The target is a helix-turn-helix domain-containing protein from Gammaproteobacteria: IPADPLVGIHEHPAQPWSLESLAARAGMSRSAFARSFHDTVGCTPGQYLQDWRIALVQRGLRQGRPLKQLADEVGYAGEAALSRAFKAQVGHSPRMWRKSSL

The starting binder is a nanobody (VHH): QVQLQESGGGLVQAGGSLRLSCAASGSTLGIKFMGWYRQAPGKEREQVAGIVLFDDTIYADSVKGRFTISRDNDTVYLQMNSLKPEDTAVYYCAARTFGSSTGPDSADYWGQGTQVTVSS

Predicted structure:
């Protein structure tokens, strides 16, 4: 797949990316992009974006950064929204995860 | 689909060193974690070291300061120094991929394992 959609997610994780905007960045139709992305990366673009955002939060938490700041930086509406997504993806709340990962 | 191939295990005296290698092939763009787990007889498998996104590294407390994980493209290395008999185990290369719900106690792909035996 073209590198531009991944670069977009990596450099601008807070942007409200859609299948349409990522596909446009790749110069592809939505369906061709979705298929190509899954064949190359092994997941959907939406799953990739979610995992990337959560990985950035995990890095920030390891650095001791506050959850409210991290939520804003990766595009969550607030701390509560990030906490729900984090727990769904990671299996633990950010507070519990931070204590166990020291 | 990812395939993992370990090498570098063997028998070594306490205080010695070994270097494990793990080469990944297949759909490697989707890998978000590569690392090492180990399992000694009668014990649960434990995470030893890993490379996560952003080239950050993680280590079990029991190996910090003695083991160093590094990556070159799709190959991950585990340099094991100051080895102790307690490090004797089968070491497994493991990978987790984007989109997976697999937690940190397991992985999506595993190598076949390589034996490390540390004698006194």
């Amino acid at each position: 797949i073209p590198a531009d959609p991944l670069v977009g997610i990596h450099e601008h994780p807070a942007q409200p990316w859609s299948l349409e905007s990522l596909a446009a960045r790749a110069g592809m139709s939505r369906s061709a992009f979705a298929r190509s992305f899954h064949d190359t990366v092994g997941c959907t673009p939406g799953q990739y974006l979610q995992d990337w955002r959560i990985a950035l939060v995990q890095r920030g938490l390891r650095q001791g950064r506050p959850l409210k700041q991290l939520a804003d930086e990766v595009g969550y509406a607030g701390e509560a929204a990030l906490s729900r997504a984090f727990k769904a993806q990671v299996g633990h709340s950010p507070r519990m995860w931070r204590k166990s990962s020291l | 689909q990812v395939q993992l191939q370990e090498s570098g295990g063997g028998l070594v005296q306490a205080g010695g060193s070994l270097r494990l290698s793990c080469a990944a092939s297949g759909s490697t763009l989707g890998i978000k974690f590569m690392g090492w787990y180990r399992q000694a007889p009668g014990k649960e498998r434990e995470q030893v070291a890993g490379i996560v996104l952003f080239d950050d590294t993680i280590y079990a407390d029991s190996v910090k300061g003695r083991f160093t994980i590094s990556r070159d493209n799709d190959t991950v290395y585990l340099q094991m120094n100051s080895l102790k008999p307690e490090d004797t185990a089968v070491y497994y290369c493991a990978a987790r991929t984007f989109g997976s719900s697999t937690g940190p106690d397991s992985a999506d792909y595993w190598g076949q394992g390589t034996q490390v035996t540390v004698s006194s």

The site lies on the target's helices, where Y48, W52, A55 and L56 offer a nonpolar surface beside acidic D51 and basic R59 and R62. In the binder's CDR2, L53 and F54 rest on target W52 and A55, while D56 forms a salt bridge with target R62. K32 in CDR1 pairs with target D51, which also meets F98 and the G99 backbone from CDR3. Numbering is sequential along each chain and follows no antibody scheme. All structures and binding outcomes here are predictions, with no experimental measurements behind them.

K32→Y is predicted to weaken binding sharply. Tyrosine cannot replace the lysine's salt bridge to target D51, and the variant has no reliable pose. The positive charge probably helps anchor CDR1.

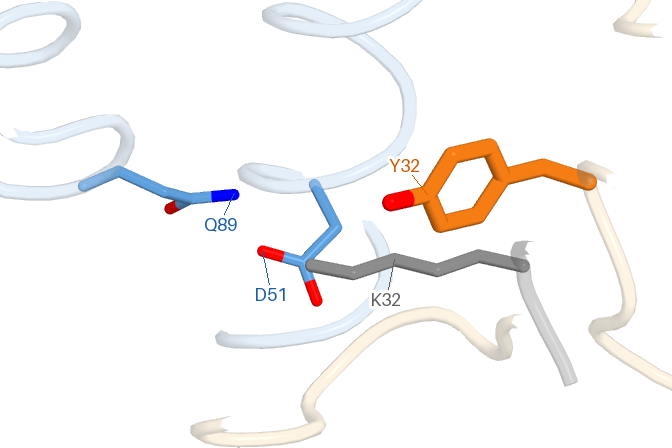
K32→Y beside target D51 and Q89, with the old side chain gray, the new one orange and target residues blue. Here and below, any dashes link polar atoms that lie close in one sampled model; the discussion ignores those that don't recur across predictions.

With L53→T/G99→D, predicted binding is greatly reduced, and no clear placement emerges. Threonine offers target W52 and A55 less nonpolar surface, while aspartate puts a negative charge where the binder backbone bonded to target D51. Either swap could be responsible.

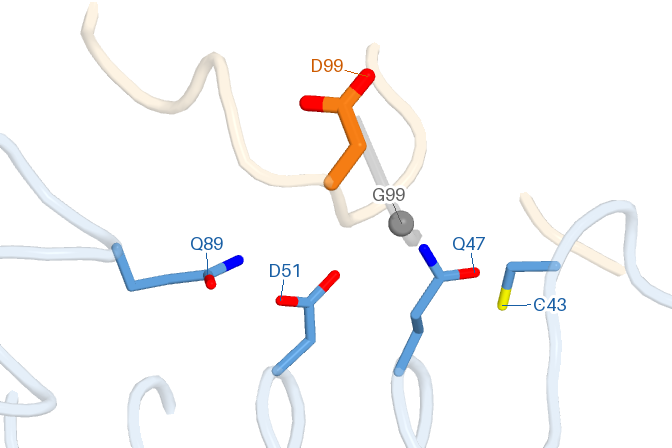
G99→D, overlaid on the earlier pose, near target Q47, D51 and Q89.

F54→Y is expected to enhance affinity and becomes the running best. Phenylalanine touched target W52, A55, L56 and R59, whereas tyrosine keeps only W52. However, binder L53 now reaches target L56, and binder D55 forms a salt bridge with target R59. In this pose, the benefit seems to come through the neighbours.

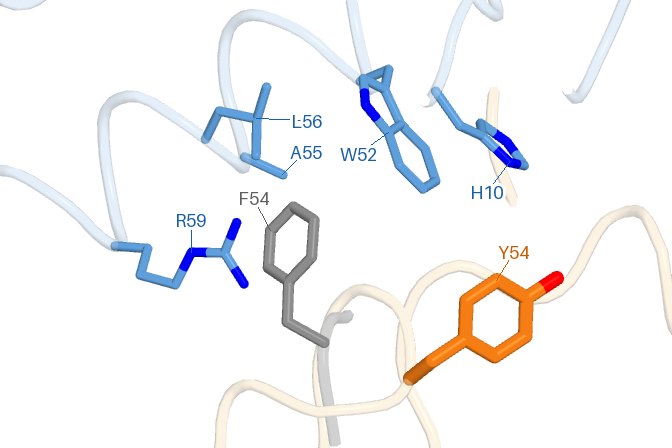
F54→Y among target W52, A55, L56 and R59.

The K32→F/F98→Y variant is predicted to bind far worse and cannot be placed with confidence. It removes the charge facing target D51 and adds a hydroxyl to the ring lying against target Y48, D51 and W52. Losing the lysine may be enough, judging by K32→Y.

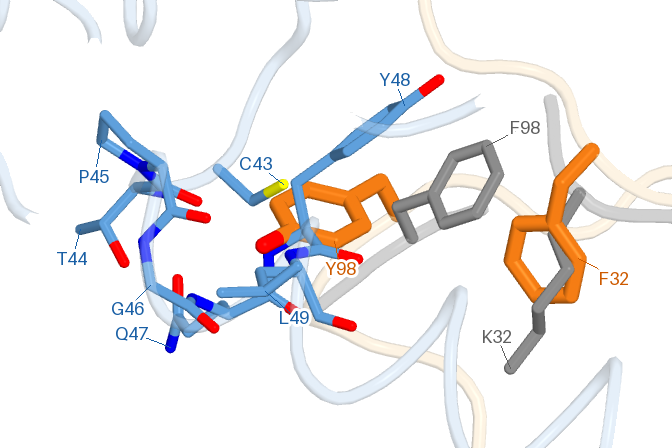
K32→F/F98→Y, overlaid on the earlier pose, near target C43, Q47 and Y48.

D56→N greatly reduces predicted binding. The aspartate lay against target R59 and paired with R62; with the similarly sized but neutral asparagine, the pose becomes uncertain. This arrangement of CDR2 appears to depend on the charge.

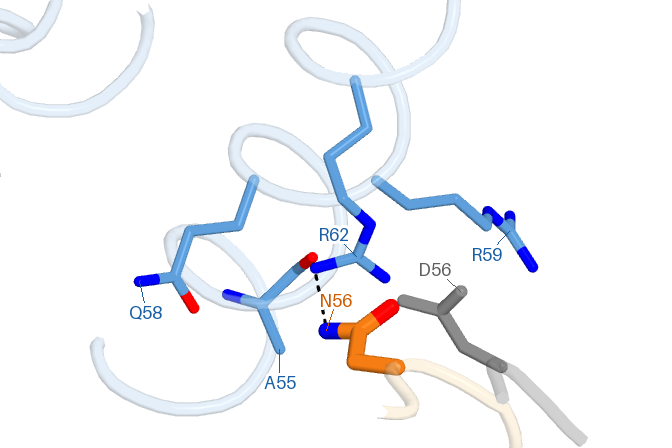
D56→N beside target Q58, R59 and R62.

I58→W is predicted to bind worse. Isoleucine touched target R62, while tryptophan lies along the target's terminal S100, S101 and L102 and hydrogen-bonds to the backbone of that S100. Binder F33 and V52 also gain contact with target L102. The added contacts do not explain the decline.

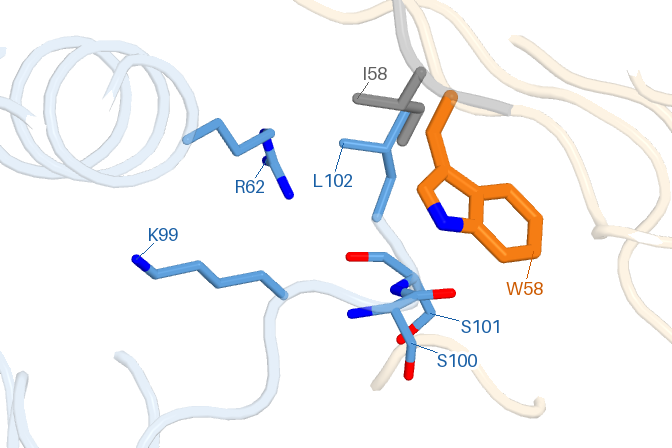
I58→W with target R62, S100, S101 and L102.

For D55→T/I58→F, expected affinity falls steeply, and no dependable pose remains. Threonine gives up the salt bridge to target R59, and phenylalanine adds bulk beside target R62. Their effects cannot be separated.

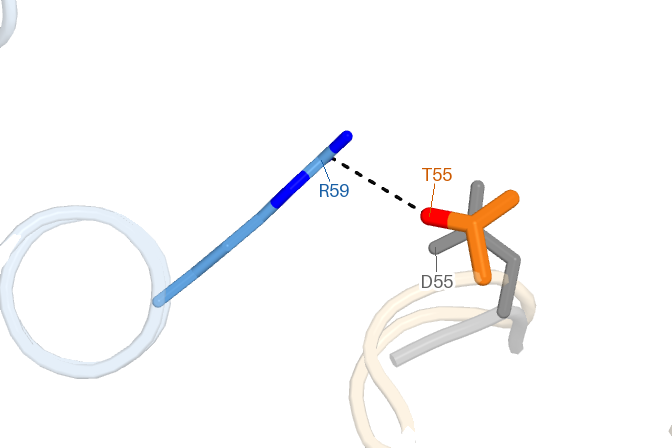
D55→T beside target R59.

Y54→F/S106→D is predicted to weaken binding. Phenylalanine recovers target A55, L56 and R59, but binder L53 loses target L56 and binder D55 loses its salt bridge. Binder position 106 makes no lasting contact before or after, so the reversal at 54 is the likelier cause.

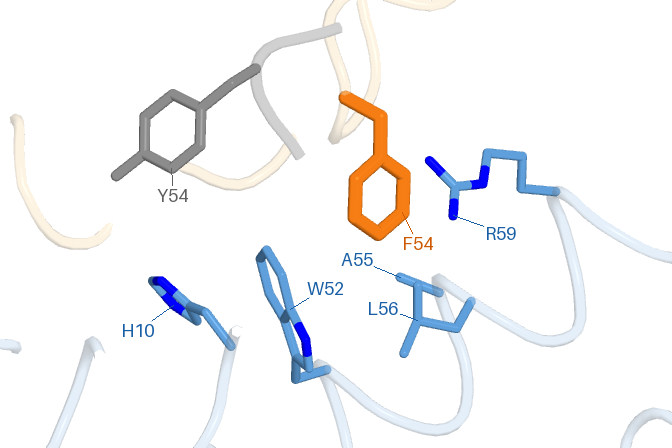
Y54→F among target W52, A55, L56 and R59.

G30→E/L53→Y/I58→Y is expected to reduce affinity greatly and leaves the pose unresolved. It adds a charge where glycine grazed target V41, along with larger rings at the target's W52 patch and at R62. Crowding is plausible, but no single swap can be blamed.

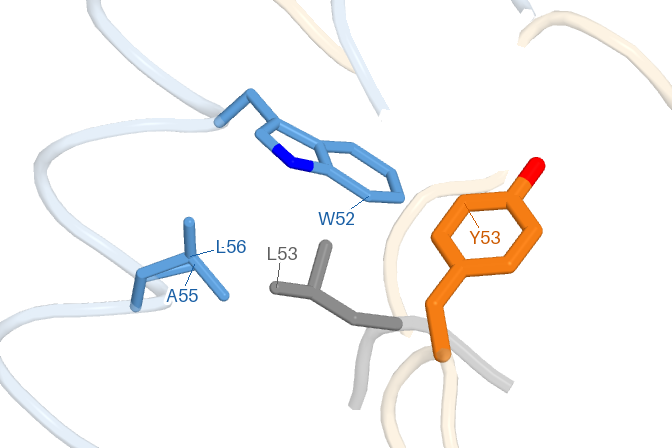
L53→Y, overlaid on the earlier pose, with target W52, A55 and L56.

With G30→M/L53→I, predicted binding is improved, and both swaps join Y54 in the running best. Methionine settles against target V41, while isoleucine keeps target W52, A55 and L56 and adds R59. The pose shifts: binder D56 trades target R62 for R59, and binder D55 loses its salt bridge. Binder framework Q47 now hydrogen-bonds to the target L102 backbone, and the binder S100 backbone to target Q89. Fuller nonpolar packing may explain the gain, though neither swap is isolated.

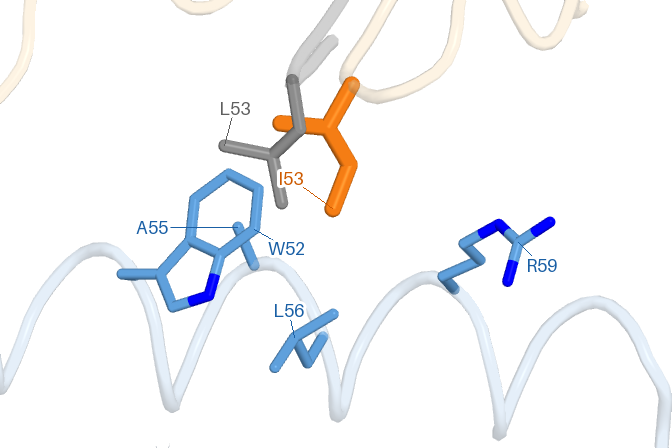
L53→I among target W52, A55, L56 and R59.

K32→N/I53→D/D56→N is predicted to bind much worse, with no trustworthy pose. The binder loses the charges that paired with target D51 and R59, and brings a carboxylate to the nonpolar patch. Each change could be costly.

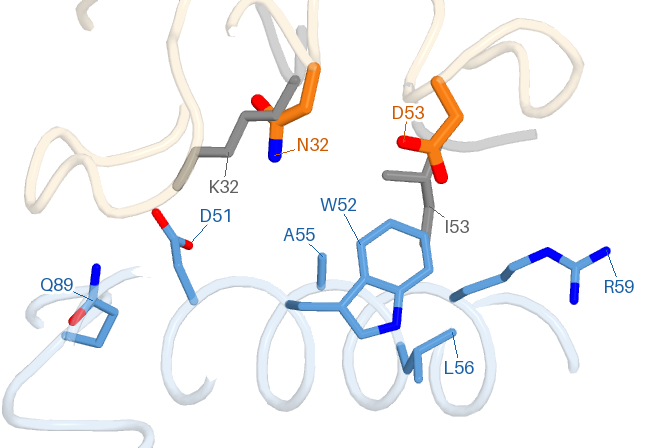
K32→N/I53→D, overlaid on the earlier pose, with target D51, W52, A55 and L56.

F98→L/S100→N/S101→R reduces predicted binding. Leucine retains the ring's contacts with target Y48, D51 and W52, but binder N100 loses the backbone bond to target Q89, and binder R101 only brushes target Q47. The framework bond to target L102 also goes. Lost hydrogen bonds or the smaller side chain at 98 could account for the result.

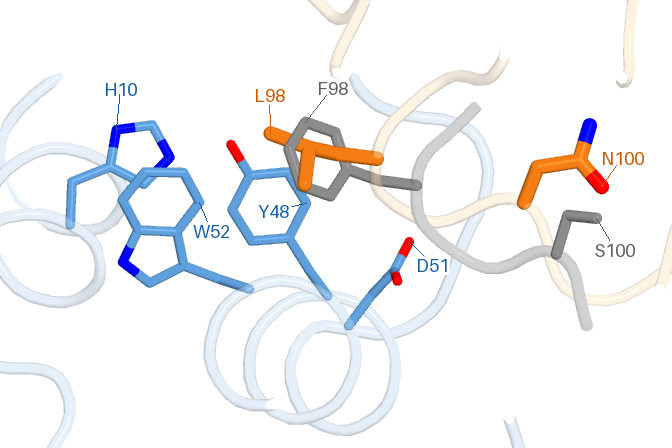
F98→L/S100→N near target Y48, D51 and W52.

M30→G/I53→L/I58→N is expected to weaken binding substantially. Glycine hardly reaches target V41, leucine touches only target H10 and W52, and asparagine keeps target R62 but loses L102. As the pose shifts, binder Y54 leaves target W52 and R59. This fits a role for M30 and I53, although the swap at 58 clouds the comparison.

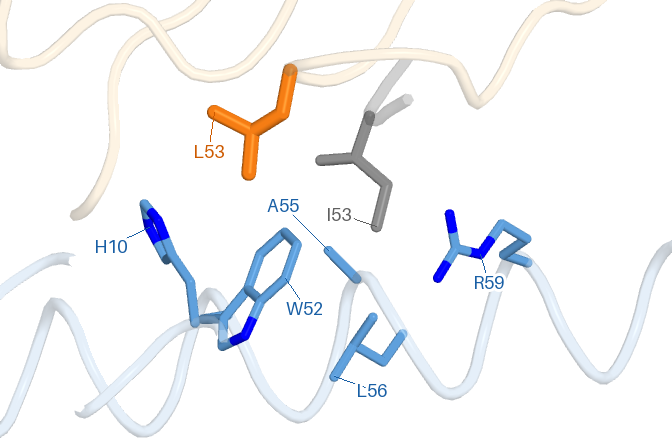
I53→L with target H10, W52, A55, L56 and R59.

After V52→W, predicted binding is much reduced. Valine scarcely met target R62, and tryptophan now packs against it. Binder Y54 gains hydrogen bonds to target R62 and the A55 backbone, but binder I53 loses target A55 and L56, and the framework bond disappears. Here the large ring seems to disrupt more useful packing than it adds.

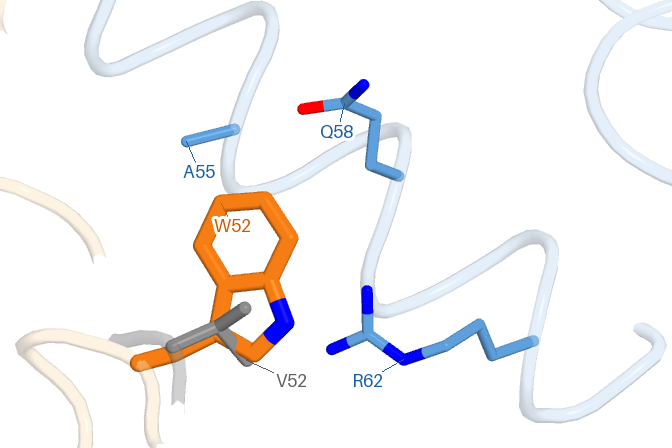
Binder V52→W near target A55, Q58 and R62.

V52→W/D56→N is predicted to bind far worse than the running best. In a shifted pose, the tryptophan lies against target Q58, V90 and W97, and asparagine meets W97 in place of the salt bridge to target R59. Binder T57 and P104 gain contacts, but binder I53 loses target L56 and R59. The new surface apparently does not repay those losses.

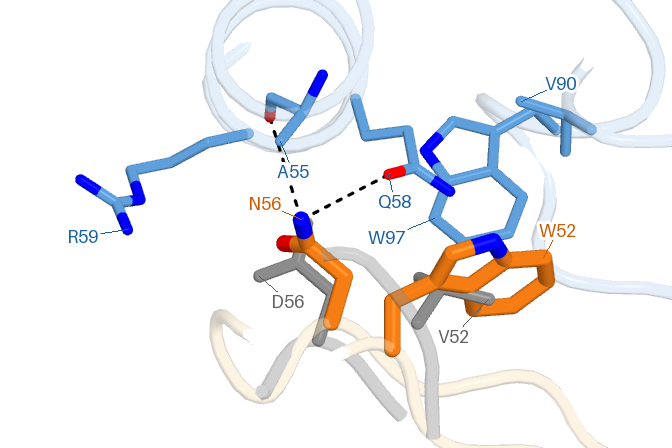
V52→W/D56→N, with the old binder overlaid on the new pose, near target Q58, R59, V90 and W97.

V52→W/Y54→F/D56→N is predicted to strengthen binding and becomes the running best. The pose shifts, with binder W52 again meeting target Q58, V90 and W97, and binder N56 touching W97. Phenylalanine keeps the tyrosine's contacts with target W52, L56 and R59 and adds A55. Binder K32 and R96 gain hydrogen bonds to target Q89, and the binder T57 backbone to target R62, while the framework releases target L102.

Only the hydroxyl at binder position 54 separates this variant from the previous one, so phenylalanine makes the difference in this background. Tyrosine was favored earlier, which suggests that the better ring depends on how the surrounding loop sits.

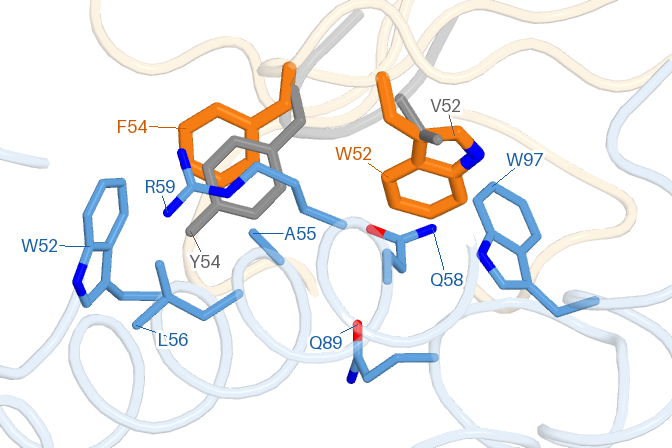
V52→W/Y54→F, with the old binder overlaid on the new pose, among target W52, A55, Q58, Q89 and W97.

F54→I/T57→Y sharply lowers expected affinity, and no convincing pose is found. Isoleucine may cover the target's W52 patch less well than a flat ring, while tyrosine could disturb the backbone bond to target R62.

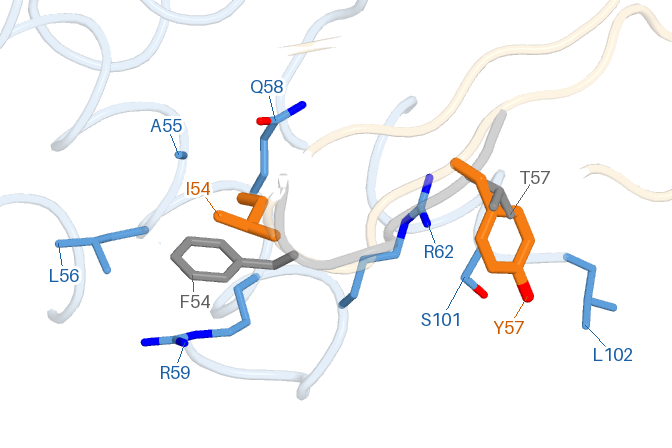
F54→I/T57→Y, overlaid on the earlier pose, with target A55, L56, R59 and R62.

With N56→P/I58→L/R96→T, predicted binding is greatly reduced and the placement is uncertain. The replaced residues contacted target W97, H92 and the Q89 backbone, respectively. Proline may distort CDR2, and threonine lacks arginine's reach, but neither effect is isolated.

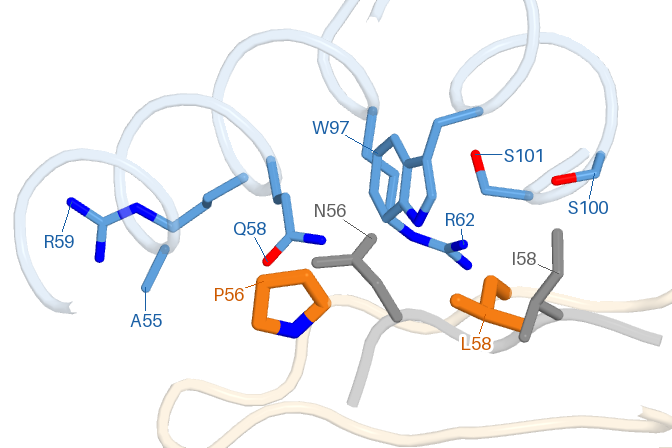
N56→P/I58→L near target Q58, R62 and W97.

F54→Y/P104→N is predicted to bind much worse and yields no reliable pose. It restores the hydroxyl already disfavored alongside binder W52 and N56, and removes a proline that rested on target V90 and G91. Both may contribute.

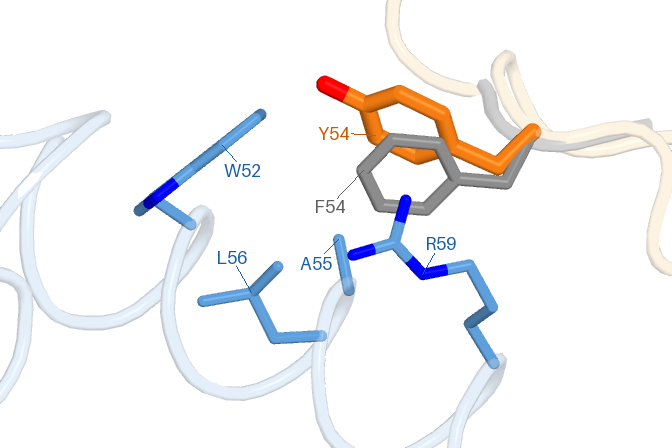
F54→Y, overlaid on the earlier pose, with target W52, A55, L56 and R59.

The best design overall carries G30→M/V52→W/L53→I/D56→N, has a confidently modelled interface, and is predicted to bind far better than the start: QVQLQESGGGLVQAGGSLRLSCAASGSTLMIKFMGWYRQAPGKEREQVAGIWIFDNTIYADSVKGRFTISRDNDTVYLQMNSLKPEDTAVYYCAARTFGSSTGPDSADYWGQGTQVTVSS

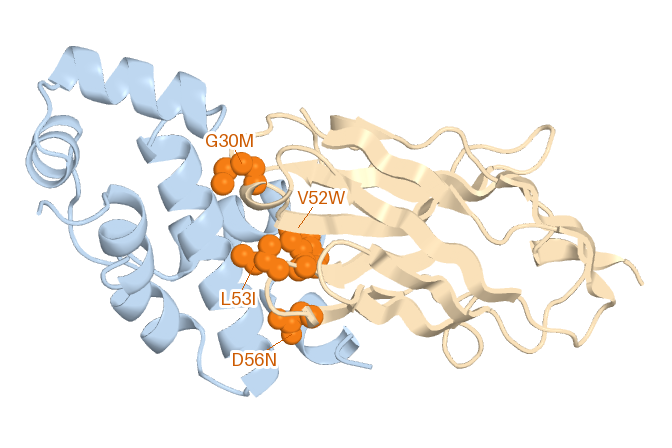
The whole final complex, with the target pale blue, the binder pale orange and side chains that differ from the start as orange spheres.

Against this target, the predictions favor nonpolar coverage of the helices, held by a charged anchor. Binder I53 and F54 cover the patch around target W52 and A55, M30 reaches target V41 and Y48, and F98 lies on target Y48 and D51. Binder K32 supplies the positive charge for target D51, and every variant replacing it is predicted to bind far worse. Hydrogen bonds from binder G99, T57 and R96 to target D51, R62 and Q89, respectively, support this packing, with binder I58 and P104 along target V90 to H92.

The predictions also favor treating CDR2 as a unit. Binder W52 and N56 extend the interface to target W97, but improve predicted binding only together with F54; in the starting pose, Y54 and an acidic residue at 56 are preferred. They argue against losing the lysine, against acids facing target D51 or the nonpolar patch (seen only in combined swaps), and against adding bulk at binder position 58 merely to gain contacts.